The target is an isochorismatase-like domain-containing protein from bacteria.

Target sequence: MMKSCTAFLIIDVQVGSFEERKVLYNRTELLRVIQLLISKARSASAPIFYMKFNGKSGSSLRQGTPGWEIHKSIAPATGDVVLEKNHPDSFHKTSLQQELEMRNINRVVIAGIQSEICIDATCRRAYSLGYDVTLVKNGHSTYNSTVLSASQIIKHHNEIIGQWFASVKNSESIEF

Starting binder sequence: SESDKRIRAKAERFFADFTLEELQDQLENLEGEVKAGKYPDPEELRKDKQKIIVLKKLIAEKKAAQ

Co-folded model of the target and the binder:
């Protein structure tokens, strides 16, 4: 049902990301925020896209393992689009652009994992492809790195992405 | 319950080779998230409460072995 020009794009929110030795920052709030946005998207008949990352051998996200599955708390429903990817950029070598164009989508709302990798790459690419991009301020997360804490990374990327590539909005203020 | 036992068994296997510091980091995070109460649904809260039980057990075991 294509009543909206906006899509909700959920990036790589898979079981394995919650089962790492490192703590995924604010993981329960991340899931709650995504649930809220799924509910809002459905109320507006906005299409929902899930990206599933295919991890390498030894990865917590290796294709076909329990860790590869989308987190149960935000499971896709009938009619949602689920696409696999092998690269951080959700558009690279996937059908995402074709699926969005087919539905006349001109704006994407982005949430998921990891703030500085797949989220960053996808926001920048969507901008370059001409989409109106909204990054959910409290809807992406990551782990501590050896240099920066997860909270520093998240704050930095909200600031940098918001300077040029996207509108950065709190989940409560997002409409589809 | 039987579901709780399955959750704890899975958690015990997952945490089995974690260092004491890793276990403590996990426990601190889970206790903080339970206290904050911003869970997506009751099942996720239930799972985390069971993980806390396991973490406390494993931490005590590692401290006793020092």
């Amino acid at each position: 049902m294509m009543k909206s020009c906006t899509a909700f794009l959920i990036i790589d929110v898979q079981v394995g990301s919650f089962e790492e030795r490192k703590v995924l920052y604010n993981r329960t709030e991340l899931l709650r925020v995504i649930q809220l946005l799924i509910s809002k998207a459905r109320s507006a008949s906005a299409p929902i896209f899930y990206m599933k990352f295919n991890g390498k051998s030894g990865s917590s996200l290796r294709q076909g393992t329990p860790g590869w599955e989308i987190h149960k708390s935000i499971a896709p429903a009938t009619g949602d689009v689920v696409l696999e990817k092998n690269h951080p950029d959700s558009f690279h070598k996937t059908s995402l652009q074709q699926e969005l164009e087919m539905r006349n989508i001109n704006r994407v709302v982005i949430a998921g994992i990891q703030s500085e990798i797949c989220i960053d790459a996808t926001c920048r690419r969507a901008y370059s492809l001409g989409y109106d991009v909204t990054l959910v301020k409290n809807g992406h997360s990551t782990y501590n790195s050896t240099v920066l804490s997860a909270s520093q990374i998240i704050k930095h990327h909200n600031e940098i992405i918001g300077q040029w590539f996207a509108s950065v909005k709190n989940s409560e203020s997002i409409e589809f | 319950s039987e579901s709780d036992k399955r959750i704890r068994a899975k958690a015990e296997r997952f945490f089995a080779d974690f260092t004491l510091e890793e276990l403590q980091d996990q426990l601190e995070n889970l206790e903080g998230e339970v206290k904050a109460g911003k869970y997506p649904d009751p099942e996720e809260l239930r799972k985390d409460k069971q993980k806390i039980i396991v973490l406390k057990k494993l931490i005590a075991e590692k401290k006793a072995a020092q």

Every effect reported here rests on how a model rated a predicted interface, so both structures and outcomes are computed, not measured.

## Mutant 1: F18L/E33V

F18L/E33V was predicted to bind far more weakly than the starting design, which served as the first baseline. The binder's loop residue Phe18 had rested against target Arg21. Glu33, in binder helix 2, had lain against target Arg27 and Thr28, forming a salt bridge with the arginine and hydrogen bonds with the threonine's side chain and backbone. The mutant could not be placed reliably on the target. Valine cannot make those polar bonds, but either replacement could have caused the drop, and neither was kept.

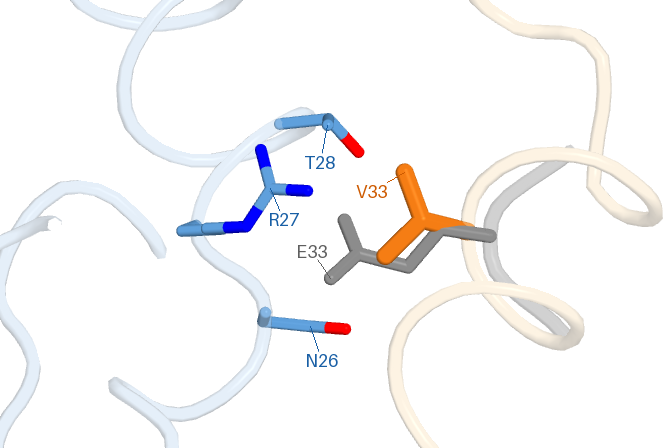
E33V, overlaid on the baseline pose, with the old side chain in gray, the new one in orange and target Asn26, Arg27 and Thr28 in blue. Dashes in these pictures mark polar contacts in a single prediction; only those that persist from model to model count as bonds in the text.

## Mutant 2: Q26N

With Q26N, predicted affinity was lower, and the baseline stayed as it was. Gln26, in binder helix 2, had hydrogen-bonded to the backbone of target Arg21. Asparagine carries the same amide on a side chain one carbon shorter and may have reached less easily in this design, though the modelled complex was too uncertain to show this.

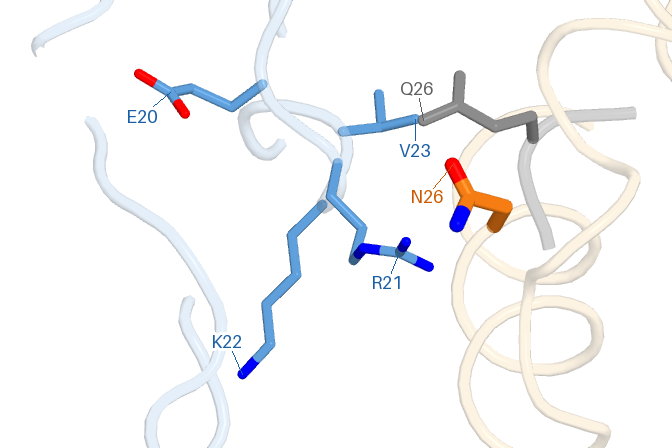
Q26N beside target Glu20, Arg21, Lys22 and Val23.

## Mutant 3: E22D

The E22D mutant was expected to be a much weaker binder than the baseline and was set aside. Glu22, in binder helix 2, had formed a salt bridge with target Arg21. No dependable binding geometry emerged with aspartate. Since the charge was preserved, the result suggests that the reach of the carboxylate mattered.

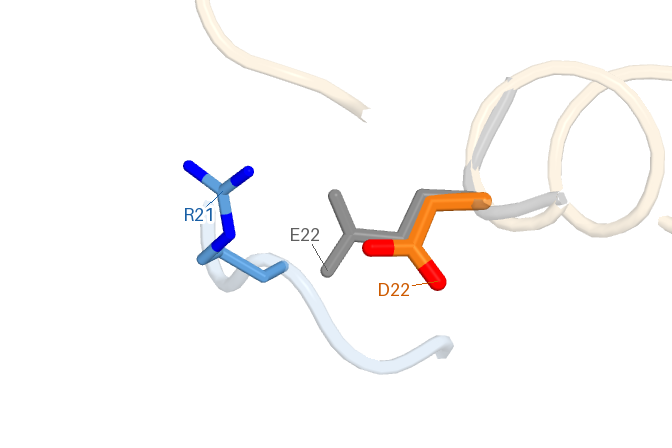
E22D and target Arg21, with the mutant superimposed on the baseline pose.

## Mutant 4: E22Y

E22Y gave a far lower predicted affinity, so the binder kept Glu22. Tyrosine put a bulky, neutral ring in place of the acid that had paired with target Arg21. Its own contacts could not be established, but losing a well-placed salt bridge would account for both this result and the one with aspartate.

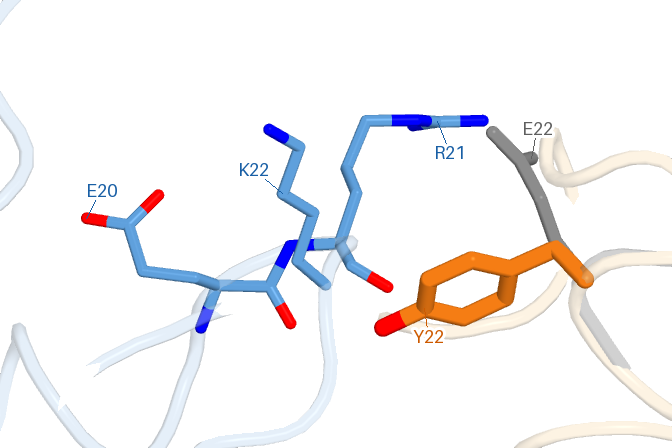
E22Y, laid over the baseline pose, near target Glu20, Arg21 and Lys22.

## Mutant 5: D17E

D17E was predicted to bind much more weakly and was not adopted. The binder's loop residue Asp17 had held target Arg21 through both a salt bridge and a backbone hydrogen bond. The mutant's position on the target was uncertain. Glutamate keeps the charge, but its extra carbon may have made it hard to satisfy both interactions at once.

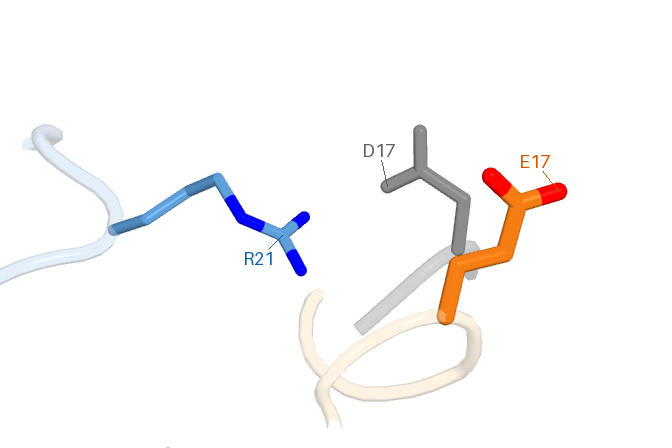
D17E next to target Arg21.

## Mutant 6: D17E/Y39F

For D17E/Y39F, predicted affinity was far below that of the baseline, and both replacements were dropped. In the binder's loops, Asp17 had paired with target Arg21 and Tyr39 had leaned on target Thr28. Phenylalanine retains the ring of tyrosine without its hydroxyl, but there was no trustworthy complex in which to inspect it. Because D17E alone had already caused a large loss, this mutant said little about Y39F.

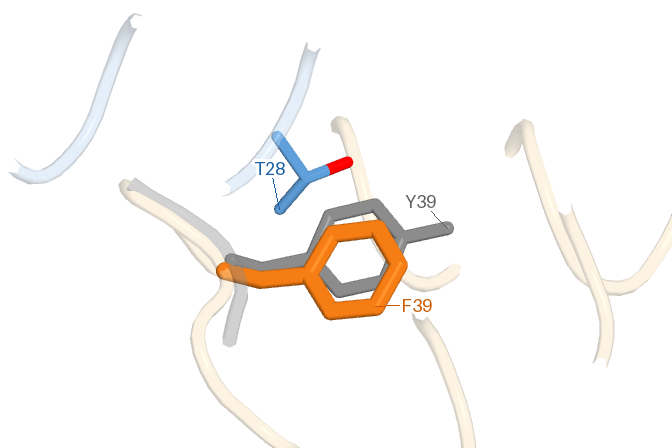
The Y39F replacement with target Thr28.

## Mutant 7: D17M/K38Y

D17M/K38Y was expected to be a far weaker binder, leaving the baseline unchanged. Each replacement took the charge from a binder loop residue that had made a salt bridge, Asp17 with target Arg21 and Lys38 with target Glu29. Lost charge pairing is a plausible cause, although the mutant had no reliable placement and the effects of the two replacements could not be separated.

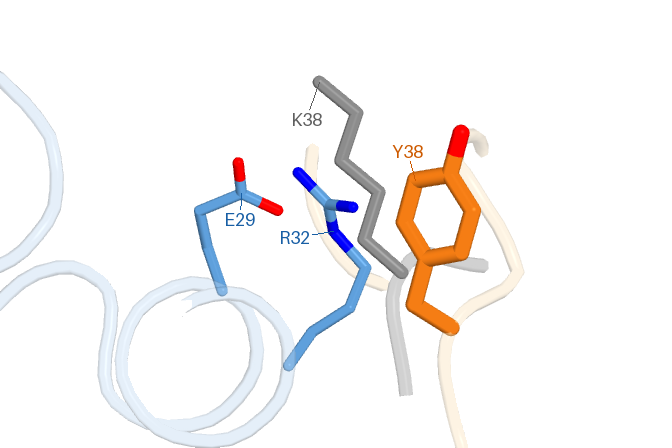
K38Y alongside target Glu29 and Arg32.

## Mutant 8: P40E

P40E lowered predicted affinity and was not carried forward. Pro40, in the loop between binder helices 2 and 3, had nestled against target Thr28, Leu31, Arg32 and Ser73. Where the glutamate would sit remained unclear. A flexible, charged side chain probably suited the surface around target Leu31 less well than the compact proline ring, which also restrains the backbone of its loop.

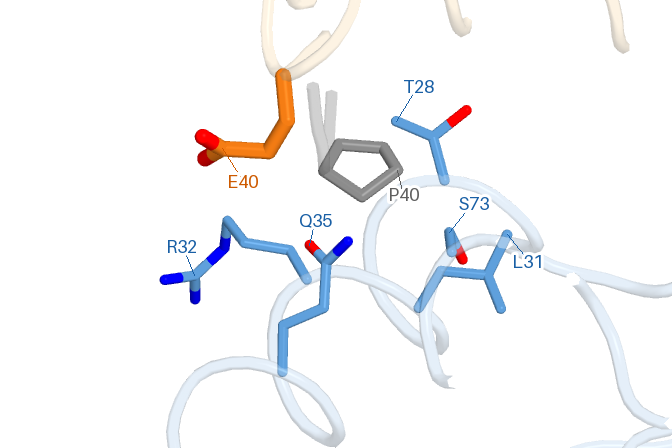
P40E among target Thr28, Leu31, Arg32, Gln35 and Ser73.

## Mutant 9: D48Q

The D48Q mutant was predicted to bind far more weakly than the baseline and was discarded. Asp48, in binder helix 3, had formed a salt bridge with target Arg27, which also paired with binder Glu33. Glutamine can hydrogen-bond but is neutral and longer. The model gave no firm arrangement for the mutant, so the need for an acid here is an inference from the old contact.

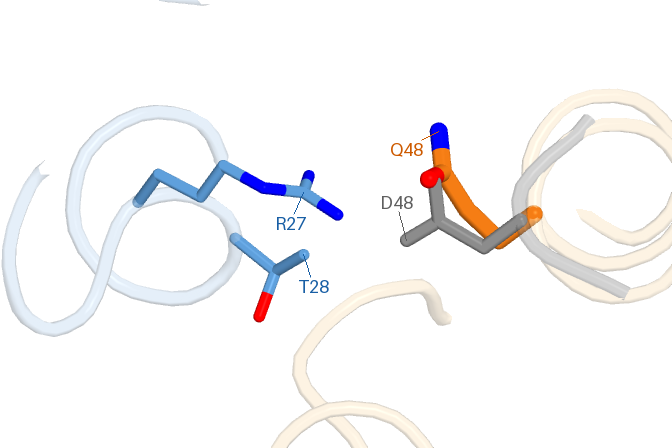
D48Q, superimposed on the baseline pose, with target Arg27 and Thr28.

## Mutant 10: E44F

With E44F, predicted affinity was far higher, and this mutant became the baseline. Glu44, in binder helix 3, had lain against only His71 of the target. Phenylalanine kept that contact and extended to target Arg27, Thr28 and Leu31. The ring probably covered a partly nonpolar patch, formed by the leucine, the threonine methyl and the arginine's carbon chain, that a carboxylate matched poorly.

Nearby, binder Glu33 gained a hydrogen bond to the backbone of target Arg27, and binder Lys38 settled against target Glu29 and Arg32. Binder Pro40 lost its contact with target Ser73.

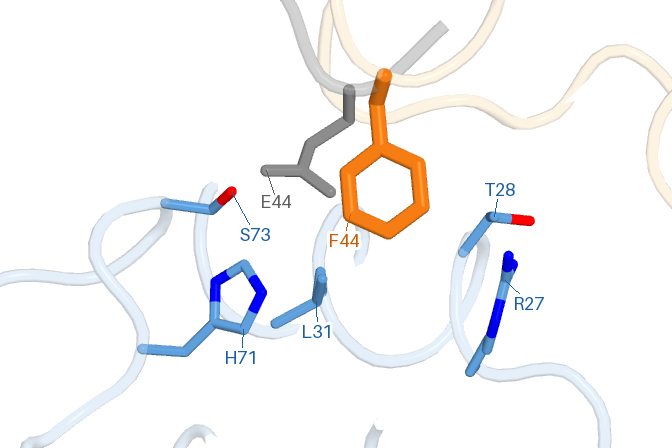
E44F with target Arg27, Thr28, Leu31, His71 and Ser73.

## Mutant 11: D17W

Adding D17W to the E44F baseline gave what was expected to be a much weaker binder, so Asp17 stayed. Tryptophan is large and uncharged and cannot reproduce the aspartate's salt bridge with target Arg21. No new contacts could be assigned with confidence. Taken with D17E, the result suggests that this loop position needed both a negative charge and a short side chain.

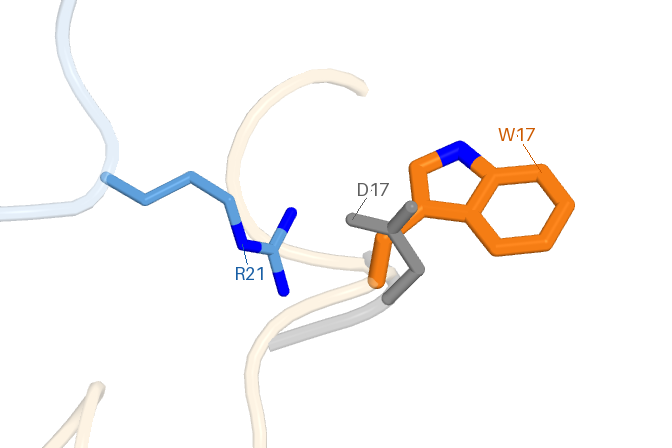
D17W near target Arg21, shown on the baseline pose.

## Mutant 12: E22K

E22K was predicted to bind far more weakly and was rejected. It reversed the charge of a helix 2 residue that had paired with target Arg21, presumably turning attraction into repulsion, although the mutant's binding mode was unresolved. Glutamate had now outperformed a shorter acid, an aromatic residue and a base at this position.

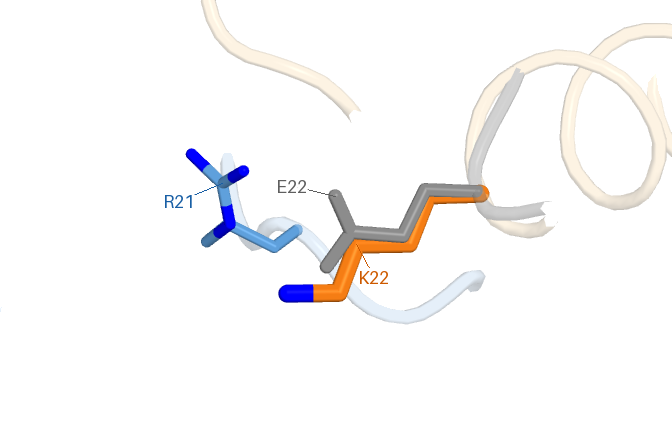
E22K overlaid on the baseline pose beside target Arg21.

## Mutant 13: N29F

Predicted affinity was much lower with N29F, and the baseline was retained. Asn29, in binder helix 2, had sat against target Val23. A hydrophobic partner for valine is chemically reasonable, but a phenyl ring may have been too large for the space. The prediction was not definite enough to confirm a clash.

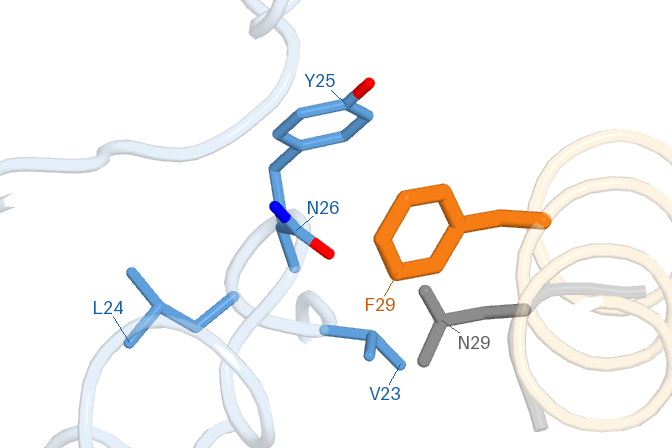
N29F facing target Val23, Leu24, Tyr25 and Asn26.

## Mutant 14: F18L

F18L, this time without E33V, was expected to make a far weaker binder and was not kept. The binder's Phe18 had lain against target Arg21, and the leucine mutant could not be positioned with any certainty. An aromatic ring offers arginine a flat face and possible cation–π attraction, so hydrophobicity alone was probably not enough in this loop.

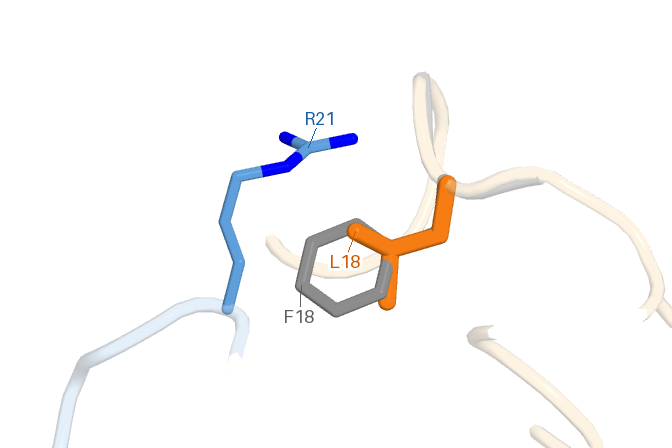
F18L with target Arg21, laid onto the baseline pose.

## Mutant 15: N29A

N29A was predicted to bind more tightly and joined E44F in the baseline. Like the asparagine before it, binder Ala29 rested against target Val23, so the contacts did not explain the gain. Alanine favors helices and presents a small nonpolar surface to the valine. Either property may have helped, and a preference for a small residue would also fit the result with phenylalanine.

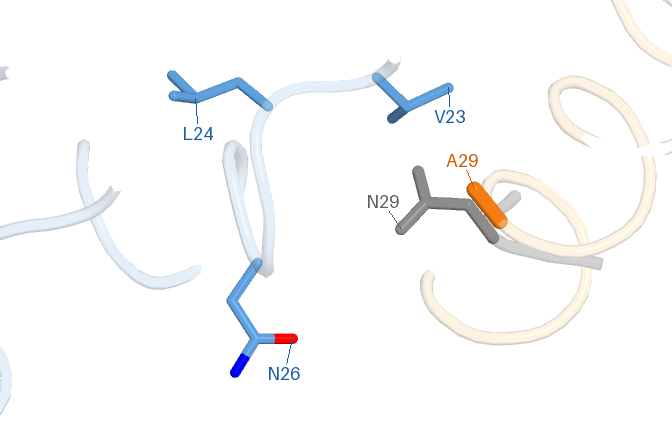
N29A facing target Val23, Leu24 and Asn26.

## Mutant 16: Y39W

Y39W had a far lower predicted affinity than the N29A/E44F baseline, so the tyrosine was retained. Binder Tyr39 had packed against target Thr28, whereas tryptophan only grazed target Thr28 and Arg32. The neighboring binder residue, Lys38, also lost its contact with target Arg32. The larger ring may have kept this loop from seating closely on the target helix.

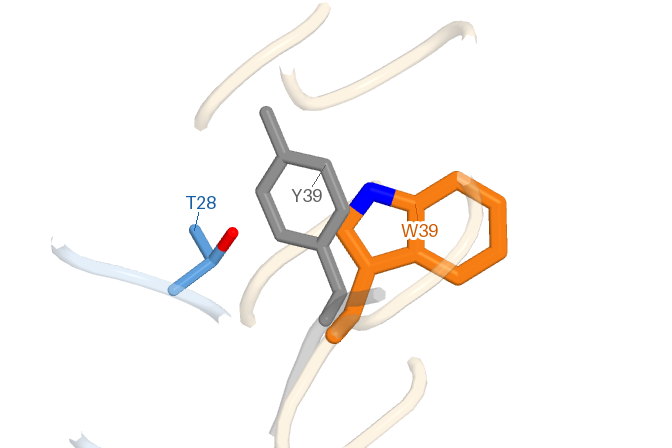
Y39W next to target Thr28.

## Mutant 17: Q26N/L30I

Q26N/L30I was expected to be a stronger binder, and both helix 2 replacements entered the baseline. Binder Gln26 had by then been touching target Val23 and hydrogen-bonding to the backbones of target Glu20 and Arg21. Asn26 kept all of this except the bond to Glu20. Binder Ile30, like the leucine it replaced, only brushed target Arg27. Elsewhere, binder Glu33 gained packing against that arginine, and binder Lys51 no longer sat close to it, which may have relieved repulsion between positive charges.

Q26N alone had lowered predicted affinity in the starting design. The difference could reflect L30I, the N29A/E44F background or both, so neither replacement can be credited individually.

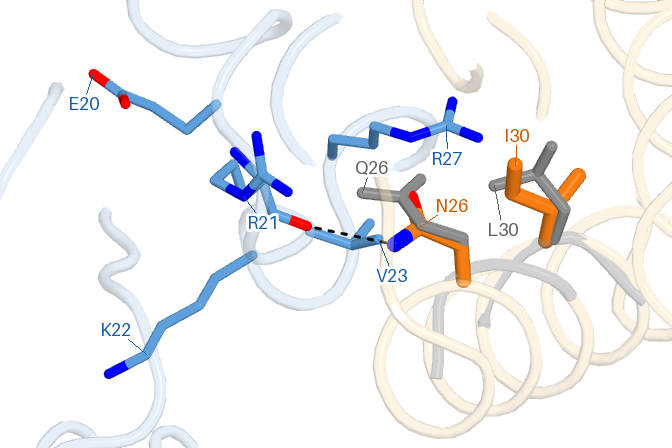
Q26N/L30I with target Glu20, Arg21, Lys22, Val23 and Arg27.

## Mutant 18: F14L

F14L was predicted to bind much more weakly than the baseline and was left out. In binder helix 1, both Phe14 and its leucine replacement lay against target Glu19. The mutant even gained packing between binder Glu22 and target Arg21, and between binder Pro40 and target Arg32, so the contacts did not account for the loss. The ring may have covered more surface or supported the binder's own fold.

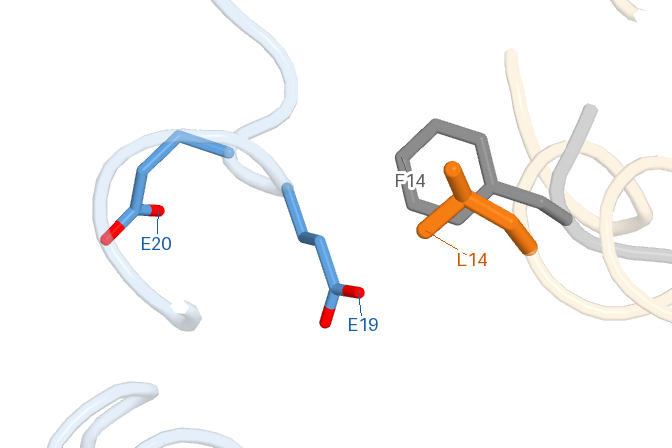
F14L beside target Glu19 and Glu20.

## The resulting design

The best design overall was Q26N/N29A/L30I/E44F. Its interface was modelled with confidence, and its predicted affinity was far higher than that of the starting design.

Final binder sequence: SESDKRIRAKAERFFADFTLEELQDNLEAIEGEVKAGKYPDPEFLRKDKQKIIVLKKLIAEKKAAQ

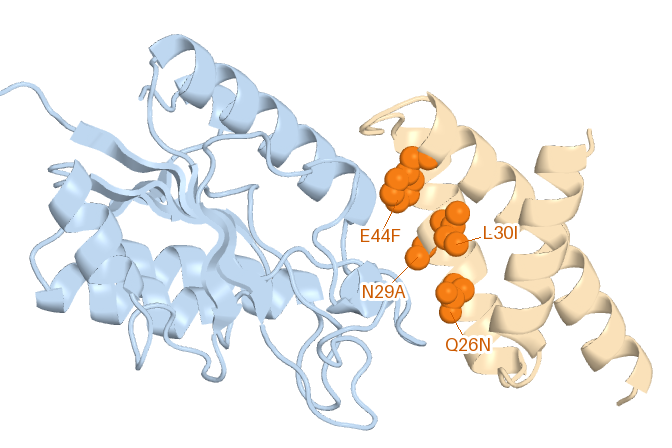
The whole final complex, with the target in pale blue, the binder in pale orange and the side chains of Q26N/N29A/L30I/E44F as orange spheres.

The predictions favored a binder that engaged two neighboring parts of the target. Along the target loop from Glu19 to Val23, Arg21 was best met by a short acid at binder position 17, an aromatic ring at 18 and a longer acid at 22, with an amide at 26 bonding to its backbone. On either side, phenylalanine at binder position 14 suited target Glu19, and a small residue at 29 suited target Val23.

At the target helix, the largest predicted gain came from phenylalanine at binder position 44, which spanned target Arg27, Thr28 and Leu31 and the nearby loop residue His71. Binder Asp48 paired with target Arg27, while binder Tyr39 and Pro40 fitted against target Thr28. The best design also kept polar links from binder Glu33 to target Arg27 and Thr28, binder Lys38 to target Glu29 and binder Asp41 to target Ser73, although none was tested on its own.

The predictions argued against removing the acids around the two target arginines, changing side-chain length at binder positions 17 or 22, trading phenylalanine for leucine at 14 or 18, adding bulk at 29 or 39, and putting glutamate in place of the proline at 40.